# Reshaping a nanobody against a Colwellia STAS/SEC14 protein

The target is a STAS/SEC14 domain-containing protein from unclassified Colwellia.

Target sequence: MKHQLSFATVNVLSDGIAEIIITEGIEVSMEMLDEFDAFLSQHLSDHFALLINKVHSYNYTFEAKMTMASHENLIAIAVIVYKEADKKIINDVMALRAIDDWNLKTFSALELGWQQGYDWLQTELDLLVI

Starting nanobody, numbered sequentially: EVQLVESGGGLVQAGGSLRLSCAASGSTVEAIFRRWYRQAPGKQRELVASIHYSDIIEYVDSVKGRFTISRDNAENTLYLQMNSLKPEDTAVYYCWDLYLRDGLSEYWGQGTQVTVSS

The two are predicted to dock like this:
């Protein structure tokens, strides 16, 4: 299911996995994070994973950077990376948020990285079967 | 079962154009990705162009501005318009689809030869 938010396209791939594609040049604000959080609550199961398709360049406000991905039920994050410079950006954010101990992996957008990322997210969700 | 059939390849002079087609049959769902790959003699298969079902399009740098990927969902057909062809574009071109149902399933076409003479 394809959905359009004010700052991103979100694709619900399964009841536990969503893909987000943030619009080029956006500065993600707290209001945008609130919009996304409301969307996730409406469309995904309690435990979920995100596939971040980082095809575009965007920033976060400082407050948003410190608040994003704070859900206790967010099990895993796969980031689809198109440029080497984006890996440094991701590593810098992970260092800033190190106490949150994100279960995050990066996958190359070229070749089969999207497929590998999706399969990894499904595996992480399957490990939580009750 | 999904089947992919490429057509439109051939021999062309440098600077010329070709339009490749890939007809898909047997799918009841929209592909997550539809792509063109190519394999030159003695090289590994490489991505040429990709269209995501949210209409994100990517190209390898060597074809940007010369090649255009497009699709016709009503005919379930993927296209590659190749302009300003160069000898280094000589390869077998493959279409590739990725579907998501109860898991990911990928399908390859048989390939179509493109030969660009100098």
């Amino acid at each position: 299911m394809k959905h359009q938010l004010s700052f991103a396209t979100v694709n619900v791939l399964s009841d536990g996995i969503a893909e987000i594609i943030i619009t080029e040049g956006i500065e993600v604000s707290m209001e945008m994070l609130d919009e996304f959080d409301a969307f996730l609550s409406q469309h995904l199961s309690d435990h979920f994973a995100l596939l971040i398709n980082k095809v575009h360049s965007y920033n976060y406000t400082f407050e948003a950077k410190m608040t994003m991905a704070s859900h206790e039920n967010l099990i895993a994050i796969a980031v689809i990376v198109y440029k080497e410079a984006d890996k440094k950006i991701i590593n810098d954010v992970m260092a800033l948020r190190a106490i949150d101990d994100w279960n995050l992996k990066t996958f190359s957008a070229l070749e089969l990285g999207w497929q590998q990322g999706y399969d990894w997210l499904q595996t992480e969700l399957d490990l939580l079967v009750i | 079962e999904v089947q992919l059939v490429e057509s439109g390849g051939g021999l062309v002079q440098a600077g010329g154009s070709l339009r490749l087609s890939c007809a898909a049959s047997g799918s009841t769902v929209e592909a997550i990705f539809r792509r063109w790959y190519r394999q030159a003699p003695g090289k590994q298969r490489e991505l040429v162009a990709s269209i995501h079902y949210s209409d994100i399009i990517e190209y390898v740098d060597s074809v940007k501005g010369r090649f255009t990927i497009s699709r016709d969902n009503a005919e379930n057909t993927l296209y590659l318009q190749m302009n300003s062809l160069k000898p280094e574009d000589t390869a077998v071109y493959y279409c590739w689809d990725l579907y998501l149902r109860d898991g990911l399933s990928e399908y390859w076409g048989q390939g179509t030869q493109v030969t660009v003479s100098s």

All structures and effects on binding here are a model's predictions, presumably sensible but not measured.

## Trial 1: Phenylalanine at 53 and 98

The binder gets phenylalanine in place of both Tyr53, which touches target Lys2 and Asn11, and Leu98, which rests against target Trp114 and Gln115. The predicted effect is strongly negative. The model cannot place the binder reliably, and either replacement could be responsible.

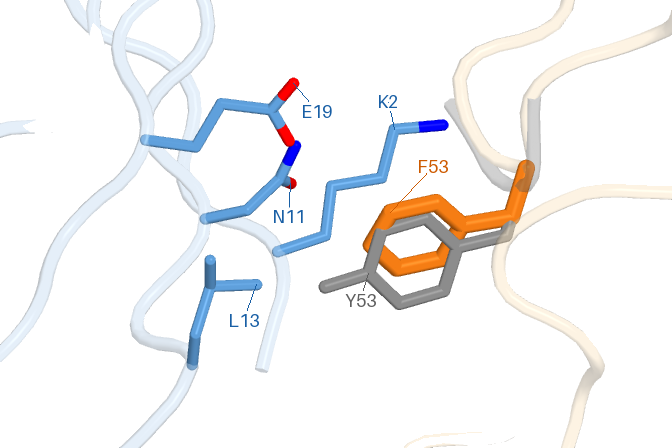
Phenylalanine in place of Tyr53 near target Lys2, Asn11 and Glu19, with the old side chain gray, the new one orange and target residues blue. The close-ups each come from a single predicted structure, whose polar contacts are dashed; a bond that most other predictions lack is treated as absent in the text.

## Trial 2: Tyrosine at 56

Tyrosine goes in place of Ile56, which sits against target Ile21 and Val55. By the model, this variant is less likely to bind. The tyrosine keeps both contacts and hydrogen-bonds to target Asn53 and Tyr82, but binder Arg35 loses its hydrogen bond to the target's Glu111 backbone. The larger ring may nudge the binder out of position.

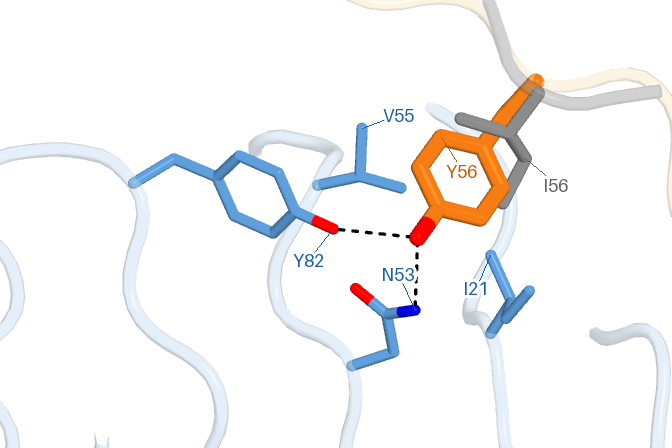
Tyrosine in place of Ile56, with target Ile21, Asn53, Val55 and Tyr82.

## Trial 3: Tryptophan at 53, isoleucine at 58

This trial puts tryptophan in place of Tyr53, beside target Lys2 and Asn11, and isoleucine in place of Glu58, against target Tyr82. The predicted effect is positive, and the variant becomes the running best.

Trp53 additionally reaches target Thr9, Glu19 and Ile21, hydrogen-bonding to Glu19, while Ile58 touches target Tyr82 and Leu110. Binder Ser54 loses its hydrogen bond to target Asn11. Broader nonpolar contact from either replacement could explain the gain.

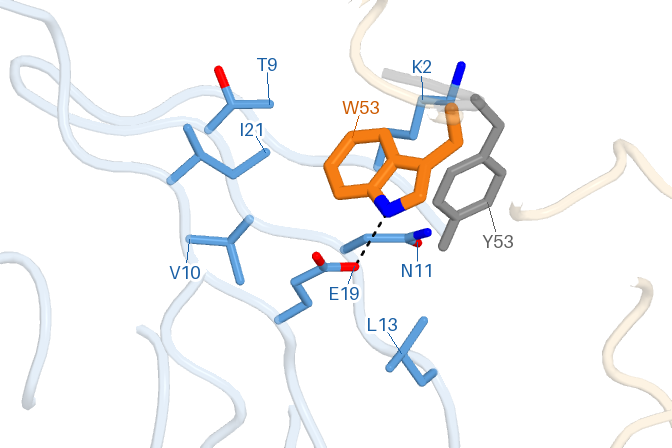
Tryptophan in place of Tyr53, with target Lys2, Thr9, Asn11, Glu19 and Ile21.

## Trial 4: Serine at 33, leucine at 35, alanine at 100

The binder takes serine in place of Phe33, leucine in place of Arg35 and alanine in place of Leu100. Their target partners are, respectively, Trp114, the Glu111 backbone, and Leu13 with Tyr118. The model finds binding less likely.

Ser33 has no stable partner, Leu35 only grazes target Leu112, and Ala100 keeps just Leu13. Binder His52 picks up Trp114, apparently too little compensation.

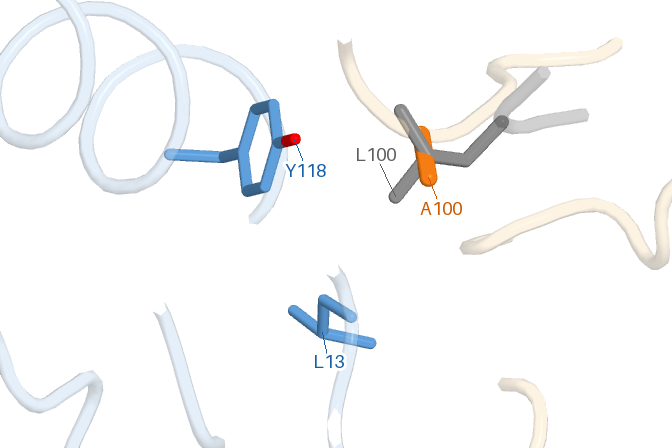
Alanine in place of Leu100, with target Leu13 and Tyr118.

## Trial 5: Isoleucine at 29

Isoleucine goes in place of Val29, which has no lasting contact with the target. The prediction is essentially unchanged, so valine stays. Isoleucine finds no partner either, which probably explains the indifference.

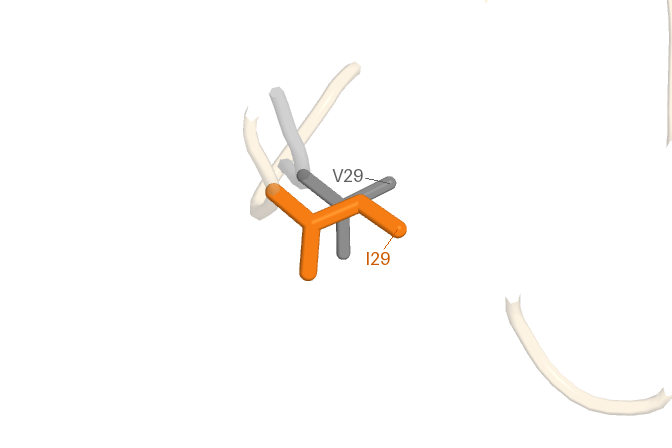
Isoleucine in place of Val29, with no target residue close enough to draw.

## Trial 6: Isoleucine at 29, phenylalanine at 104, glutamate at 105

Isoleucine in place of Val29 returns, with phenylalanine in place of Leu104 and glutamate in place of Ser105. Of the old residues, only Leu104 engages the target, at Trp114, Gln115 and Tyr118. The model rates this variant more likely to bind, and all three replacements enter the running best.

Phe104 keeps those partners, while the other two have none. Elsewhere, binder Ser54 regains target Asn11, binder Ile56 reaches target Tyr82, and binder Trp53 trades packing against target Thr9, Glu19 and Ile21 for Leu13. An aromatic ring plausibly suits Trp114 and Tyr118, though this trial does not isolate it.

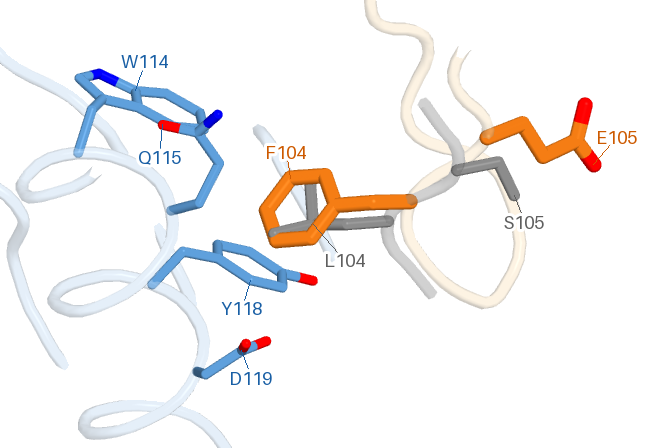
Phenylalanine in place of Leu104 and glutamate in place of Ser105, with target Trp114, Gln115 and Tyr118.

## Trial 7: Asparagine at 102

Next comes asparagine in place of Asp102, a loop residue without a regular target partner. The predicted effect is neutral, and aspartate stays. Asparagine is equally unengaged, suggesting that this charge matters little.

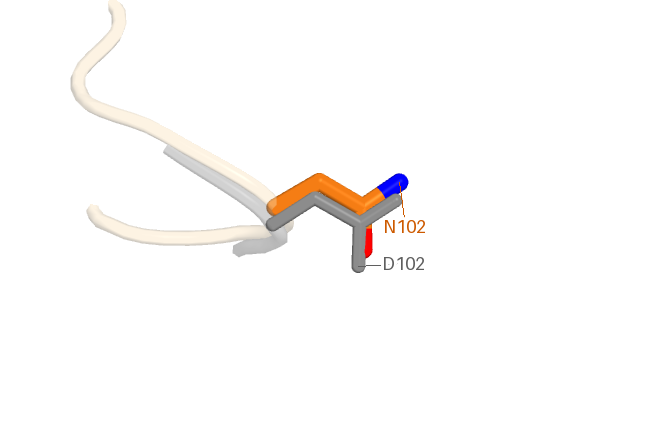
Asparagine in place of Asp102, with no target residue within drawing range.

## Trial 8: Phenylalanine at 54, glutamate at 100

Phenylalanine goes in place of Ser54, which hydrogen-bonds to target Asn11, and glutamate in place of Leu100, which touches target Leu13 and Tyr118. Binding becomes far less likely, by the model. No dependable complex emerges; crowding at 54 or a charge against nonpolar surface at 100 could be the cause.

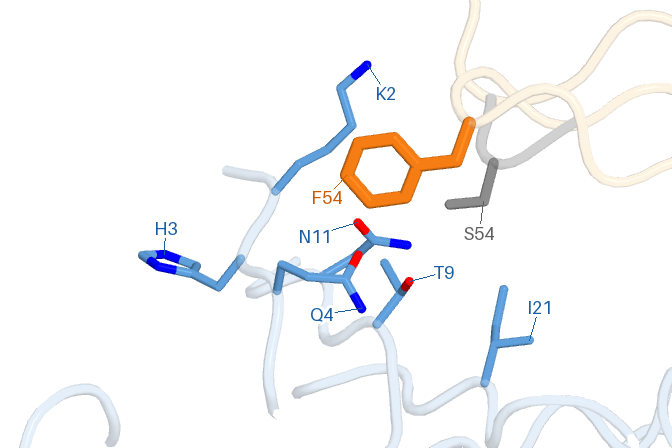
Phenylalanine in place of Ser54, with target Lys2, Thr9, Asn11 and Ile21.

## Trial 9: Alanine at 54

Alanine in place of Ser54 changes the side chain that hydrogen-bonds to target Asn11. The predicted effect is positive, and alanine joins the running best.

Ala54 only brushes target Ile21. Its neighbour Trp53, however, settles back against target Thr9, Glu19 and Ile21, giving up Leu13 and a backbone hydrogen bond to Lys2. The benefit may be indirect, with a small side chain letting the tryptophan sit better.

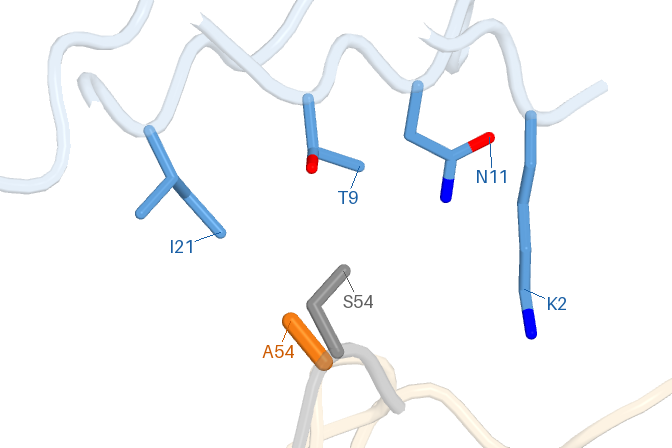
Alanine in place of Ser54, with target Lys2, Thr9, Asn11 and Ile21.

## Trial 10: Tyrosine at 53

Tyrosine goes in place of Trp53, which spans target Lys2, Thr9, Asn11, Glu19 and Ile21. The model predicts a negative effect. Tyrosine hydrogen-bonds to Asn11, Glu19 and, through its backbone, Lys2, but loses Thr9 and Ile21. Tryptophan's broad surface seems worth more here than extra hydrogen bonds.

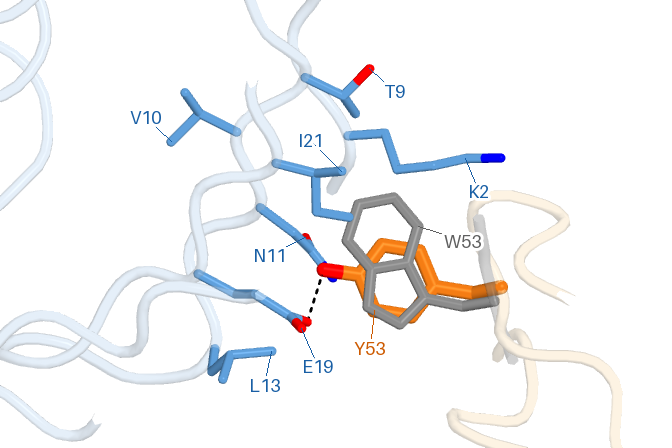
Tyrosine in place of Trp53, with target Lys2, Thr9, Asn11, Glu19 and Ile21.

## Trial 11: Tyrosine at 35, leucine at 104

This trial puts tyrosine in place of Arg35, which holds target Glu111, and leucine in place of Phe104, now against target Trp114, Gln115, Tyr118 and Asp119. The variant is modelled as less likely to bind.

Tyr35 exchanges Glu111 for target Leu112 and a hydrogen bond to Gln115, while Leu104 loses Trp114 and Asp119. Either loss could account for the decline.

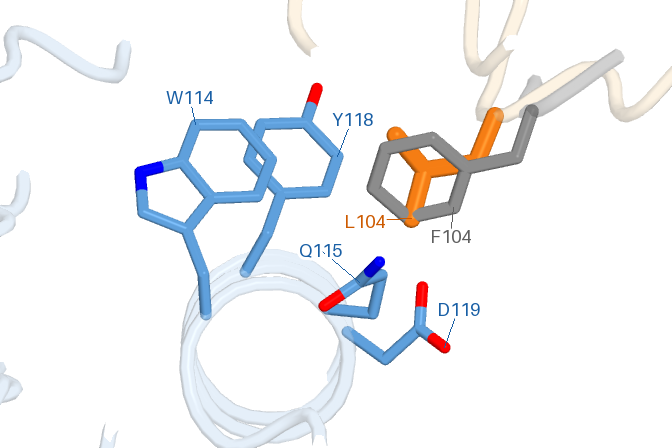
Leucine in place of Phe104, with target Trp114, Gln115, Tyr118 and Asp119.

## Trial 12: Lysine at 32, histidine at 96, serine at 104

The binder receives lysine in place of Ile32, histidine in place of Trp96 and serine in place of Phe104. Ile32 and Phe104 both lean on target Trp114, while Trp96 skims target Gln115. The predicted effect is sharply negative. The binder's placement becomes uncertain, perhaps because Trp114 loses nonpolar partners.

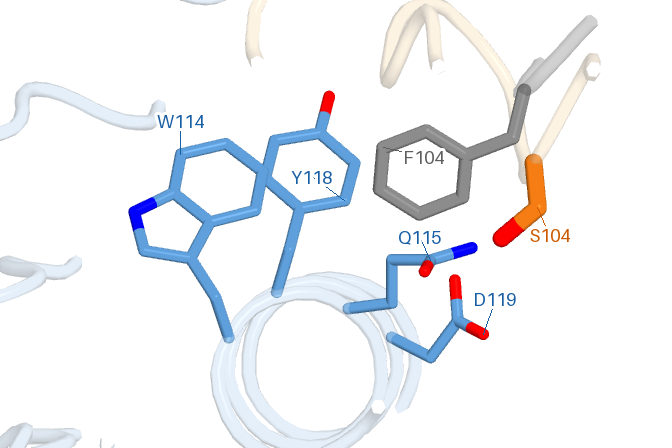
Serine in place of Phe104, overlaid on the earlier design's pose, with target Trp114, Gln115, Tyr118 and Asp119.

## Trial 13: Aspartate at 32

Aspartate goes in place of Ile32, a partner of target Trp114. By the model, this replacement alone makes binding much less likely. There is no trustworthy arrangement to inspect, but burying a charge against the tryptophan ring would probably be costly.

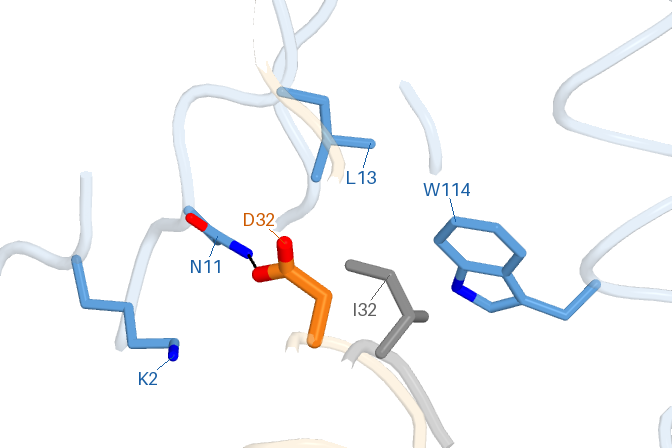
Aspartate in place of Ile32, with target Lys2, Asn11, Leu13 and Trp114.

## Trial 14: Leucine at 32, tyrosine at 53

Leucine in place of Ile32, at target Trp114, accompanies tyrosine in place of Trp53, on the patch around target Glu19. The predicted effect is strongly negative.

Leu32 still touches Trp114, and Tyr53 again misses target Thr9 and Ile21. Tyrosine alone costs less, so isoleucine's shape may matter, although the contacts do not explain the size of the drop.

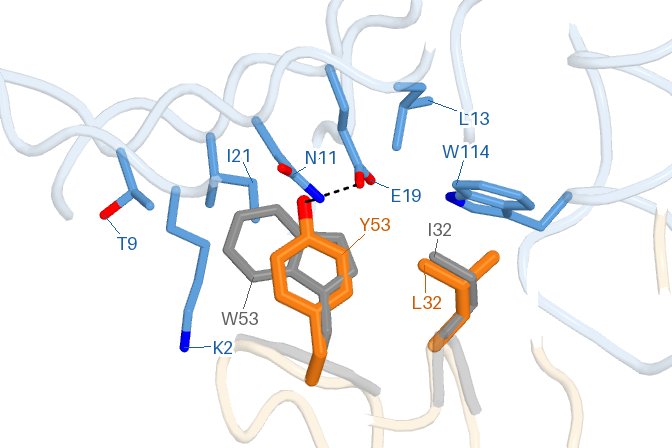
Tyrosine in place of Trp53 and leucine in place of Ile32, with target Lys2, Asn11, Glu19 and Trp114.

## Trial 15: Leucine at 33, glutamine at 52, glycine at 56

Here leucine goes in place of Phe33, glutamine in place of His52 and glycine in place of Ile56. On the target, Phe33 touches Trp114, His52 hydrogen-bonds to Glu19, and Ile56 covers Ile21, Val55 and Tyr82. The model judges binding far less likely. It finds no convincing fit, possibly because several supports change at once.

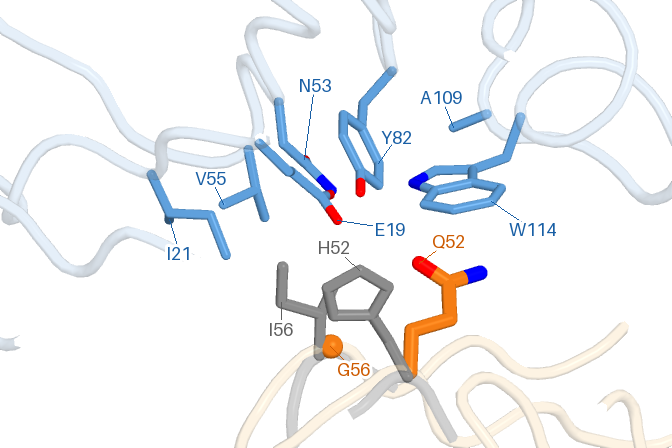
Glutamine in place of His52 and glycine in place of Ile56, overlaid on the earlier design's pose, with target Glu19, Ile21, Val55 and Tyr82.

## Trial 16: Leucine at 35, lysine at 100

Leucine goes in place of Arg35, at target Glu111, and lysine in place of Leu100, at target Tyr118. A large negative effect is predicted, with no reliable placement. Leucine cannot make arginine's side-chain hydrogen bond, and lysine brings charge to a nonpolar contact; either may contribute.

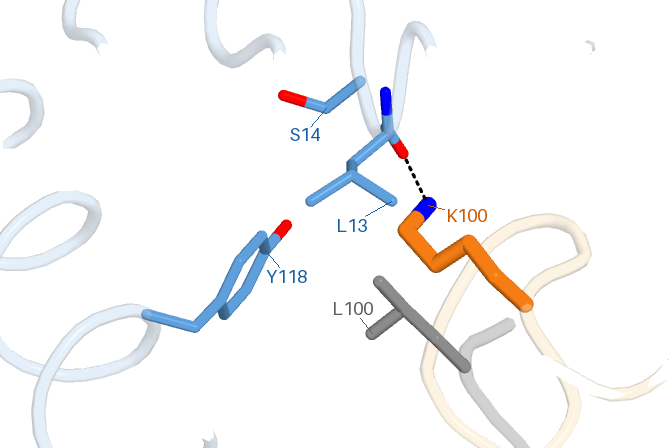
Lysine in place of Leu100, with target Leu13, Ser14 and Tyr118.

## Trial 17: Threonine at 96

Threonine goes in place of Trp96, which only grazes target Gln115. Predicted binding stays about level, and the running best keeps tryptophan. Thr96 has no stable partner, while binder Arg35 gains a hydrogen bond to Gln115 and binder Leu100 touches target Leu13. The large ring appears dispensable for this interface.

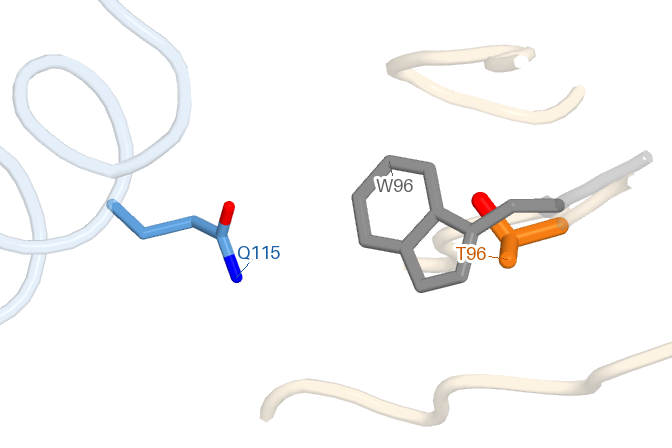
Threonine in place of Trp96, with target Gln115.

## The overall best design

The best design comes from trial 9 and carries Ile29, Trp53, Ala54, Ile58, Phe104 and Glu105. The model is confident in its interface and rates it far more likely to bind than the start.

Final sequence: EVQLVESGGGLVQAGGSLRLSCAASGSTIEAIFRRWYRQAPGKQRELVASIHWADIIIYVDSVKGRFTISRDNAENTLYLQMNSLKPEDTAVYYCWDLYLRDGFEEYWGQGTQVTVSS

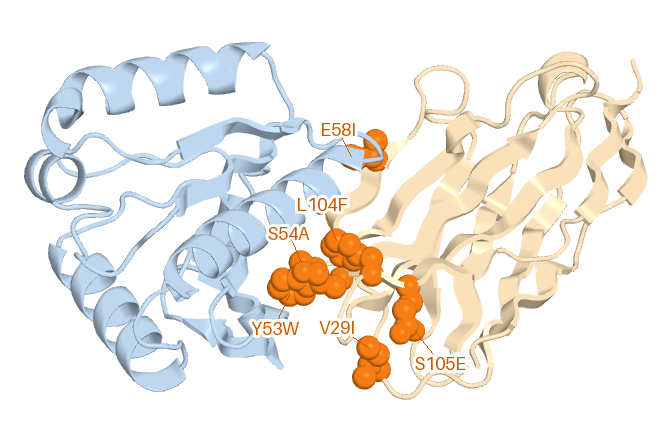
The final complex, with the target pale blue, the binder pale orange and side chains that differ from the start as orange spheres.

## What this target wants

On the target's strands, the predictions favor a broad aromatic at binder position 53, with tryptophan ahead of tyrosine, and a small alanine beside it. Binder His52 and Trp53 hydrogen-bond to target Glu19, while the nonpolar Ile56 and Ile58 cover the area around target Tyr82.

On the helix bearing target Trp114 and Tyr118, they favor nonpolar partners: binder Ile32, Phe33, Leu98, Leu100 and Phe104. Binder Arg35 adds a hydrogen bond to the target's Glu111 backbone, and the untested Glu30 forms a salt bridge with target Lys2.

The predictions argue against aspartate at 32, tyrosine at 56 and trading packing for hydrogen bonds. Combined replacements also caution against charge at 100 and removing Arg35. The single replacements tried at 29, 96 and 102 make little predicted difference.